User: The target is a bacterial transcriptional repressor: MAKTSTSLRRSDEGREALRERLQAKGYHLTRQRMAVYEALSRIPHHPTAEEVFLAVKKRLPRISLATVYKNLEALVQCGAAAKLTYGGDSARYDIRTDHHDHVRCLRCGKIWDIEPRAGSSRVTPMELPKGFQVLECRVEFVGYCRSCRR
The starting minibinder is: NKKKEEEEFKKEFNQFMKLFKEALKKGGGDLKKAREEFLKEAKKILKKNPKNPDLEMFAAIFAFYLKRSKSPEEALKQAEEMEKELLEELEKQ

A model of the two together, with the target as the first chain:
Amino acid sequence: MAKTSTSLRRSDEGREALRERLQAKGYHLTRQRMAVYEALSRIPHHPTAEEVFLAVKKRLPRISLATVYKNLEALVQCGAAAKLTYGGDSARYDIRTDHHDHVRCLRCGKIWDIEPRAGSSRVTPMELPKGFQVLECRVEFVGYCRSCRR
Amino acid sequence: NKKKEEEEFKKEFNQFMKLFKEALKKGGGDLKKAREEFLKEAKKILKKNPKNPDLEMFAAIFAFYLKRSKSPEEALKQAEEMEKELLEELEKQ
């Protein structure tokens, strides 16, 4: 039985994969870090650390915002999450790490995933500094969502 | 190495703690006004220091306390406890 959309809900498989990613970067899988990861996976719109903190605090009432921040950074370092700072506002975190494009609302800060159109190439930048090595290219559209437009 | 990182962390934290205390004073008991003042000054520092995750974290945590605390006294207490928590997290690397 395959659970593609809820693979993190199969605790043994998802937990072990996360542990292996963390161990590869010198981190341990802790109860707090697992709780942060689970909260991140359930929150739509790519939450800020504050939003993750409020969600995790429901299950771990003594957790601090500082601890949530450090755990989110560990997840980013091991590749289990991505940090979204492209728009210049507070960082948001994405459970998807398969490098995809986003739209962001300037009013509410929400971010939605978008998929590139088939056959489209957007990775050719105009001019790079000499010797610059490109590792990735991401596109973010910035504007106002339907609710924030009216 | 680690001592140098700790000293830089404390310097940056104290910079934001000073902004936080000044913002509380300017707010005159109004945490919403204090948060607005704090963020205005914090954004200036973040703009001069792009891609510094510790500064981003300080700004977010201080702003959170100004948003969620019930009083200026509670916000200050939480901010004063924050340094120890962050130093402990730094040591866990």
Where do they meet?

Expert: The binder's third and fourth helices face a site that includes the target's helical residues E50, F53, L54, L65, A66, T67, Y69 and K70, and the loop from P61 to S64. All structures and binding effects here come from computation, with nothing measured.

User: Each step mutates the parent, the best design so far. The first pairs F64R with E85G. The binder's F64, in helix 3, rests on the target's E50, F53 and L65, while E85, in helix 4, grazes S64 and A66. Would this improve on the parent?

Expert: No, it is a predicted setback, with no reliable pose. Burying a charge on a largely hydrophobic patch or loosening a helix with glycine could each be responsible.

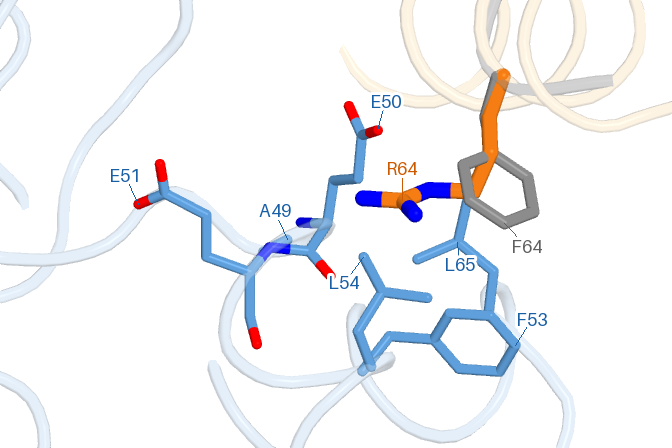
F64R on the parent's pose near target E50, F53 and L65, with the old side chain gray, the new one orange and target residues blue. Throughout, dashed lines are the polar contacts of just the one model drawn; the description keeps to bonds found in a majority of the models.

User: Summarise the consequence of E85F alone, at that light contact with the target's S64 and A66.

Expert: Reduced binding is predicted, and the pose becomes uncertain. So faint an original contact does little to explain this.

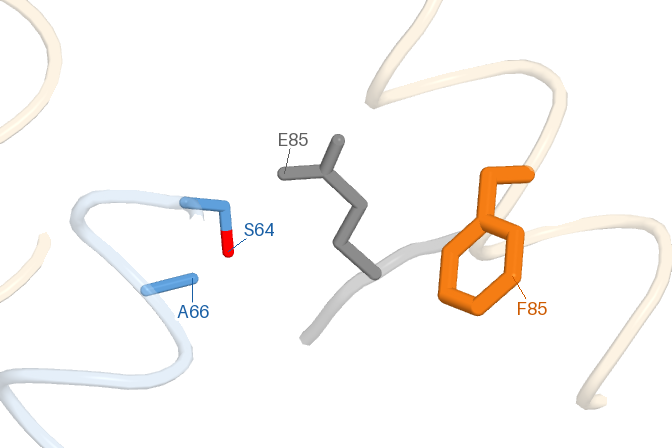
E85F on the parent's pose, beside target S64 and A66.

User: Would you keep or drop E85R, at the same spot?

Expert: Drop it; predicted binding suffers, again without a dependable pose. This parent may prefer an acid near the target's basic loop.

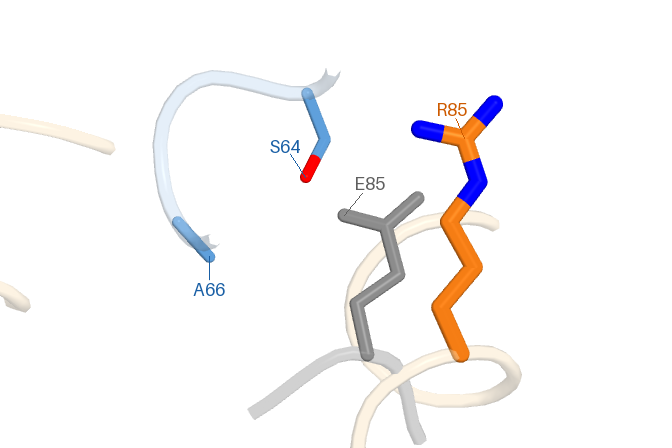
E85R beside target S64 and A66.

User: Next come M57Y and R68A in helix 3. M57 lies against the target's Y69 and K70, and R68 brushes E50 and L54. Better or worse?

Expert: Worse than the parent, in the prediction, with no convincing placement. Tyrosine may fit poorly where flexible methionine sat, but the loss of arginine could also matter.

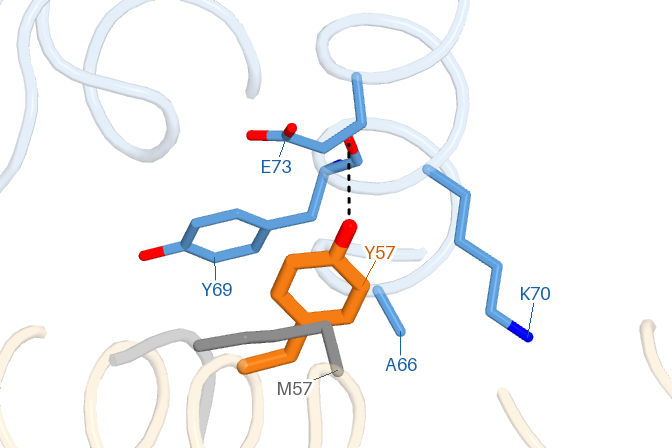
M57Y near target A66, Y69, K70 and E73.

User: P53, in the binder's helix 3, has no steady target contact. What is the effect of P53Y?

Expert: Neutral, as modelled, so the parent stays. The tyrosine only skims the target's E73 and K83, probably too little to count, and the binder's E89 loses its packing on K70.

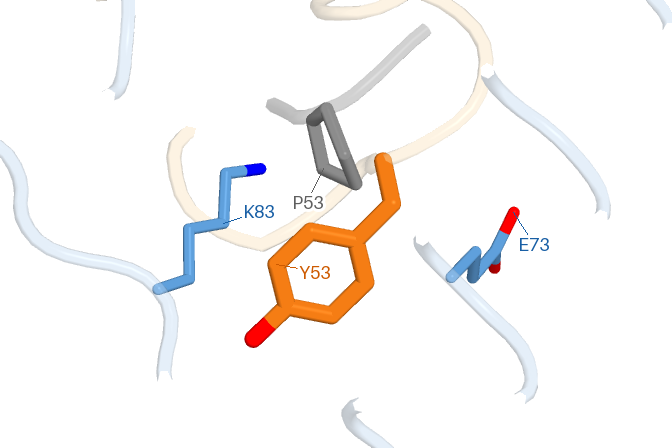
P53Y near target E73 and K83.

User: Rate F64N with R68I, replacing the ring on the target's E50, F53 and L65 and the arginine grazing E50 and L54.

Expert: Harmful, most likely; no trustworthy pose is predicted. Both variants lacking F64 fare badly, suggesting the ring matters, though each carries a second mutation.

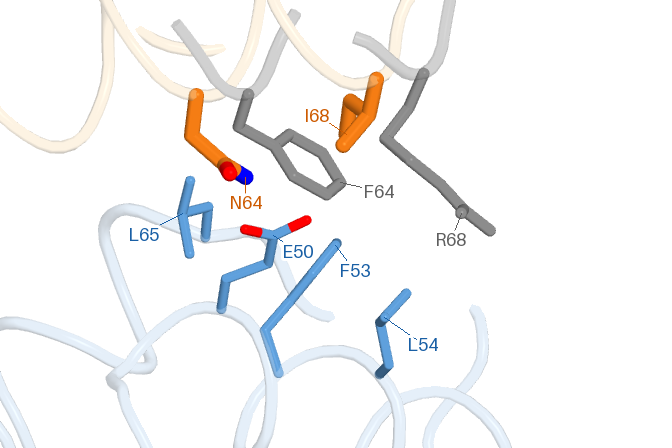
F64N and R68I near target E50, F53, L54 and L65.

User: M82, in helix 4, makes no lasting contact with the target. Would M82E improve on the parent?

Expert: Yes, a predicted improvement, and it becomes the parent. E82 packs against the target's S64 and L65 and hydrogen-bonds to the backbone of L65 and A66. These begin a helix, whose exposed NH groups plausibly suit a carboxylate.

The pose also shifts. The binder's E85 and E88 reach the target's R62, and E89 hydrogen-bonds to Q32 and leaves K70. The salt bridge from binder E56 to target K83 is lost.

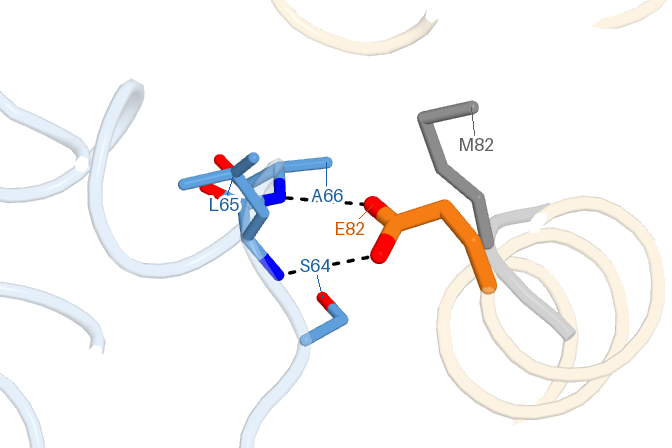
M82E by target S64, L65 and A66, with the old binder laid onto the new pose.

User: Summarise E85F with L86H. E85 now packs on and salt-bridges to the target's R62, and its neighbour L86 sits on A66.

Expert: Greatly enhanced binding is predicted, and both mutations carry forward. F85 lies against R62, while H86 hydrogen-bonds to S64 and T67 and packs on both and on A66. The binder's E89 also packs on the target's Q32, though K84 comes near the like-charged R62.

Histidine seems suited to those two hydroxyls, which leucine cannot bond with, but neither mutation earns sole credit. E85F fared worse earlier, so its value apparently depends on the shifted pose, H86 or both.

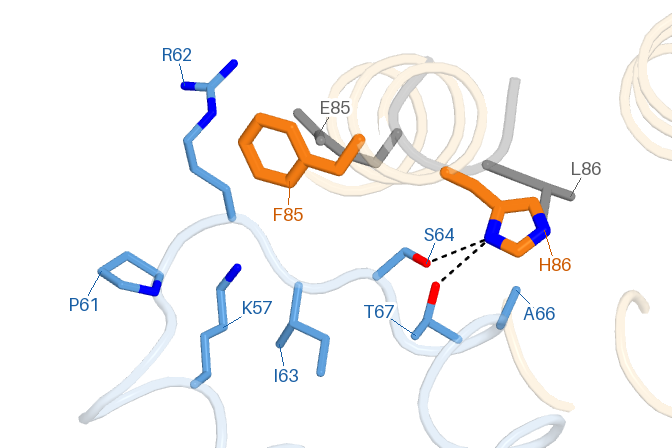
E85F and L86H against target R62, S64, A66 and T67.

User: Keep or drop E82Q? E82 holds the backbone of the target's L65 and A66.

Expert: Drop it; predicted binding suffers badly. Q82 still touches S64 and bonds to L65, but loses the A66 bond and the packing on L65. New packing by the binder's A60 and R68 does not compensate. Glutamine is nearly the same size, so the charge and second accepting oxygen probably matter.

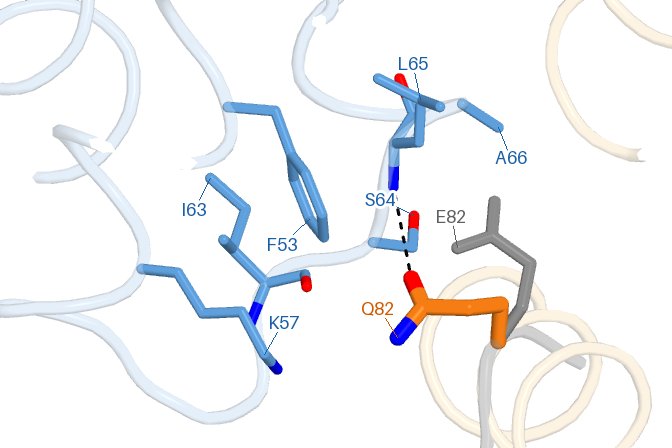
E82Q beside target S64, L65 and A66.

User: F85 rests on the target's R62. Would F85Q bind better or worse?

Expert: Worse, by the prediction. Q85 still packs on R62, but the binder's E89 slips off Q32. In this setting an aromatic face may suit arginine better than an amide does.

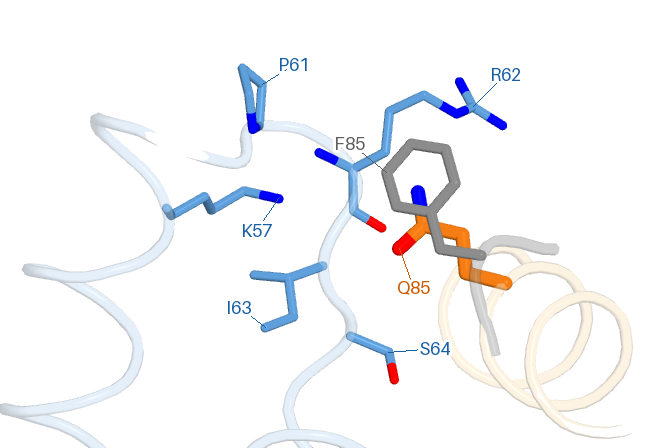
F85Q beside target R62 and S64.

User: M57 now covers the target's A66, Y69 and K70. M57D?

Expert: Negative, and strongly so in the model, which finds no credible pose. A short, charged side chain presumably cannot replace methionine's nonpolar packing, even with a lysine nearby.

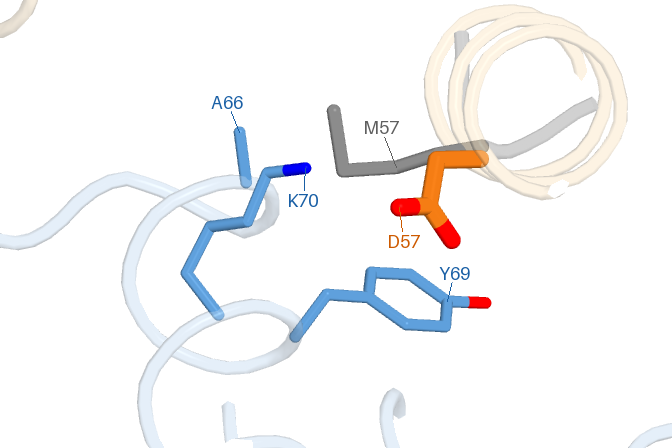
M57D near target A66, Y69 and K70.

User: Rate D54Y. D54, in helix 3, forms a salt bridge with the target's K70.

Expert: Likely harmful, as computed. Y54 finds no steady partner, and the binder's M57 and E89 lose their packing on K70 and Q32 respectively. The acid may both attract K70 and hold it against M57.

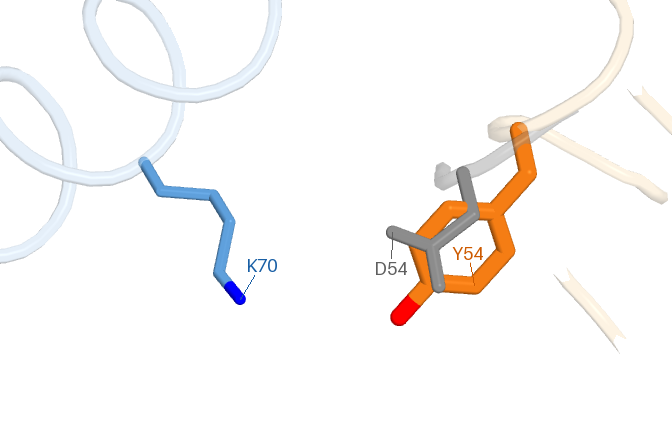
D54Y near target K70.

User: E88, in helix 4, pairs with the target's R62. Would E88T improve on the parent?

Expert: No, a setback is predicted. Threonine, short and uncharged, makes no stable contact. The binder's K84 is no longer close to R62, but that relief apparently does not repay the lost salt bridge.

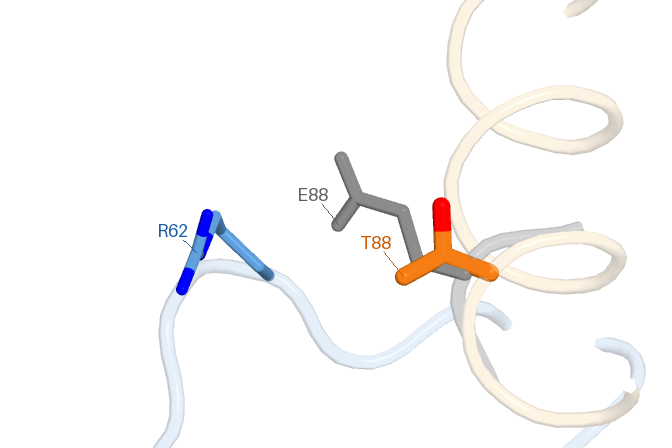
E88T near target R62.

User: Summarise F64V. The ring currently spans the target's E50, F53, L54 and L65.

Expert: Sharply reduced binding is expected. V64 reaches only E50 and L65, and a salt bridge gained between binder K67 and target E50 does not make up for it. This single mutation suggests that the patch needs size as well as hydrophobicity.

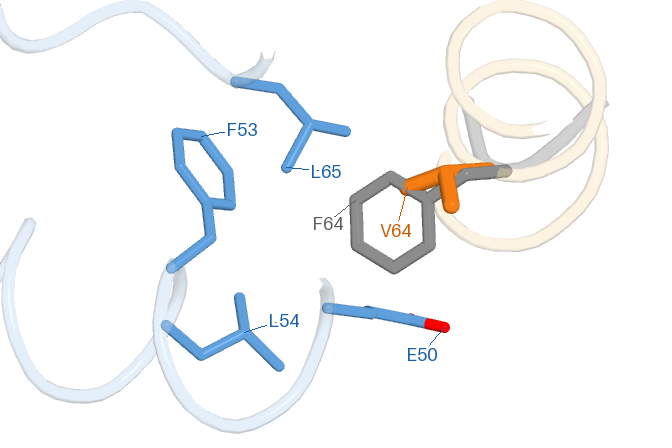
F64V against target E50, F53, L54 and L65.

User: Keep or drop E82T with F85Y? E82 bonds to the target's L65 and A66 backbone, and F85 lies on R62.

Expert: Drop it; predicted binding falls steeply and the pose is unresolved. Losing the carboxylate is a plausible cause, given E82Q, but the tyrosine's share is unknown.

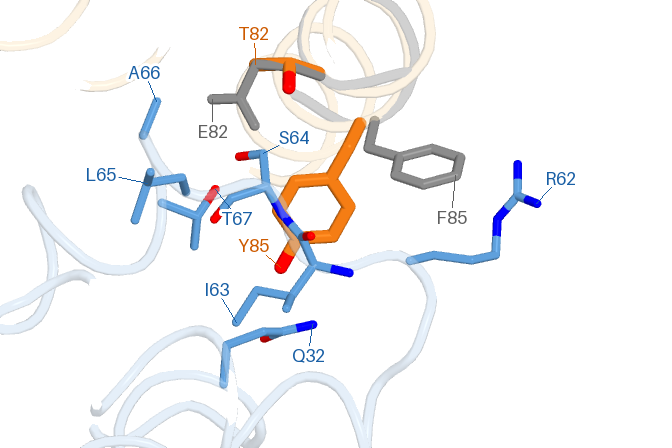
E82T and F85Y on the parent's pose, near target R62, S64, L65 and A66.

User: Is I61W with F85T better or worse? I61, in helix 3, nestles against the target's L65, A66 and Y69, and F85 against R62.

Expert: Much worse, as modelled. W61 keeps only L65, and T85 touches S64 instead of R62. The binder's M57 loses K70, F64 loses L65, and E82 loses its A66 bond, despite polar contacts gained by E56 and E89. Tryptophan may wedge the surfaces apart, though the missing phenylalanine could contribute too.

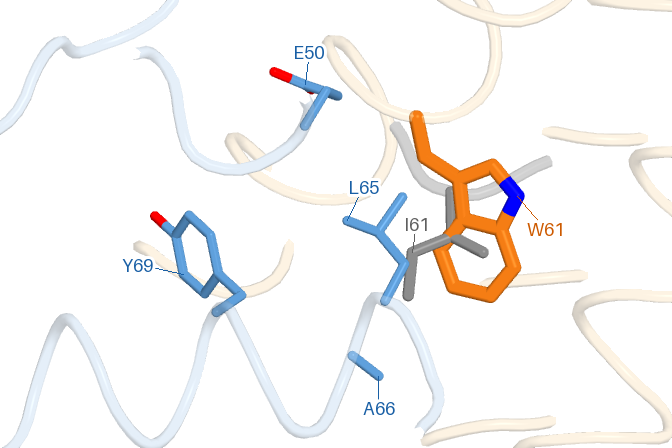
I61W near target L65, A66 and Y69.

User: E89, in helix 4, packs on the target's Q32. E89N?

Expert: Positive, by prediction, so it is kept. N89 retains Q32, packs on T67, and hydrogen-bonds to S64, T67 and the backbone of R62 and S64. The binder's F85 also gains contact with S64. A shorter amide that both donates and accepts hydrogen bonds probably fits this loop better.

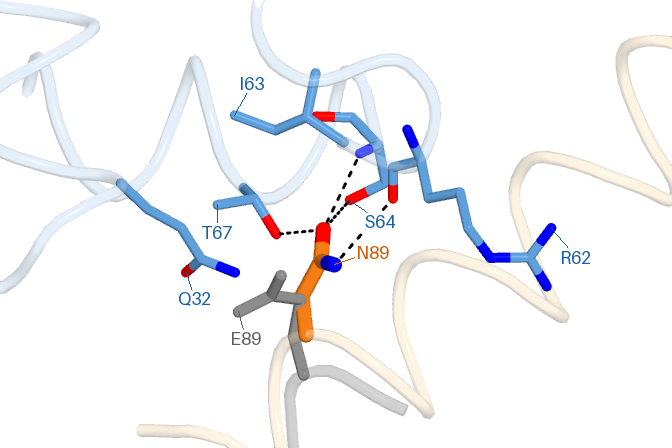
E89N among target Q32, R62, S64 and T67.

User: Which design is best overall?

Expert: The one carrying M82E, E85F, L86H and E89N, which has a confidently modelled interface and is predicted to bind far better than the start: NKKKEEEEFKKEFNQFMKLFKEALKKGGGDLKKAREEFLKEAKKILKKNPKNPDLEMFAAIFAFYLKRSKSPEEALKQAEEEEKFHLENLEKQ

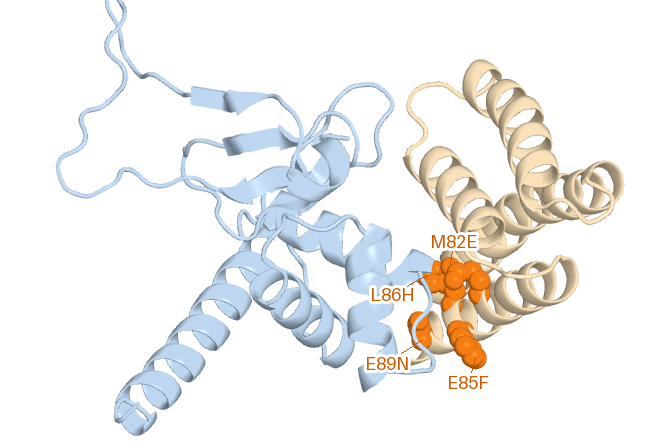
The final complex, with the target pale blue, the binder pale orange and the side chains that differ from the start as orange spheres.

User: What does this target want from a binder?

Expert: On the binder's helix 3, the predictions favor nonpolar packing: a large ring at 64 over the target's F53, L54 and L65, with methionine at 57 and isoleucine at 61 against A66 and Y69. An acid at 54 pairs with K70.

On helix 4, they favor glutamate at 82 for the target's L65 and A66 backbone, and histidine at 86 and asparagine at 89 for S64 and T67. With E82 and H86 present, phenylalanine at 85 and glutamate at 88 suit R62.

They argue against shrinking 64, putting an acid at 57, or removing the charge at 54, 82 or 88. Extra bulk at 61 also looks risky, though that evidence comes only from a double mutation.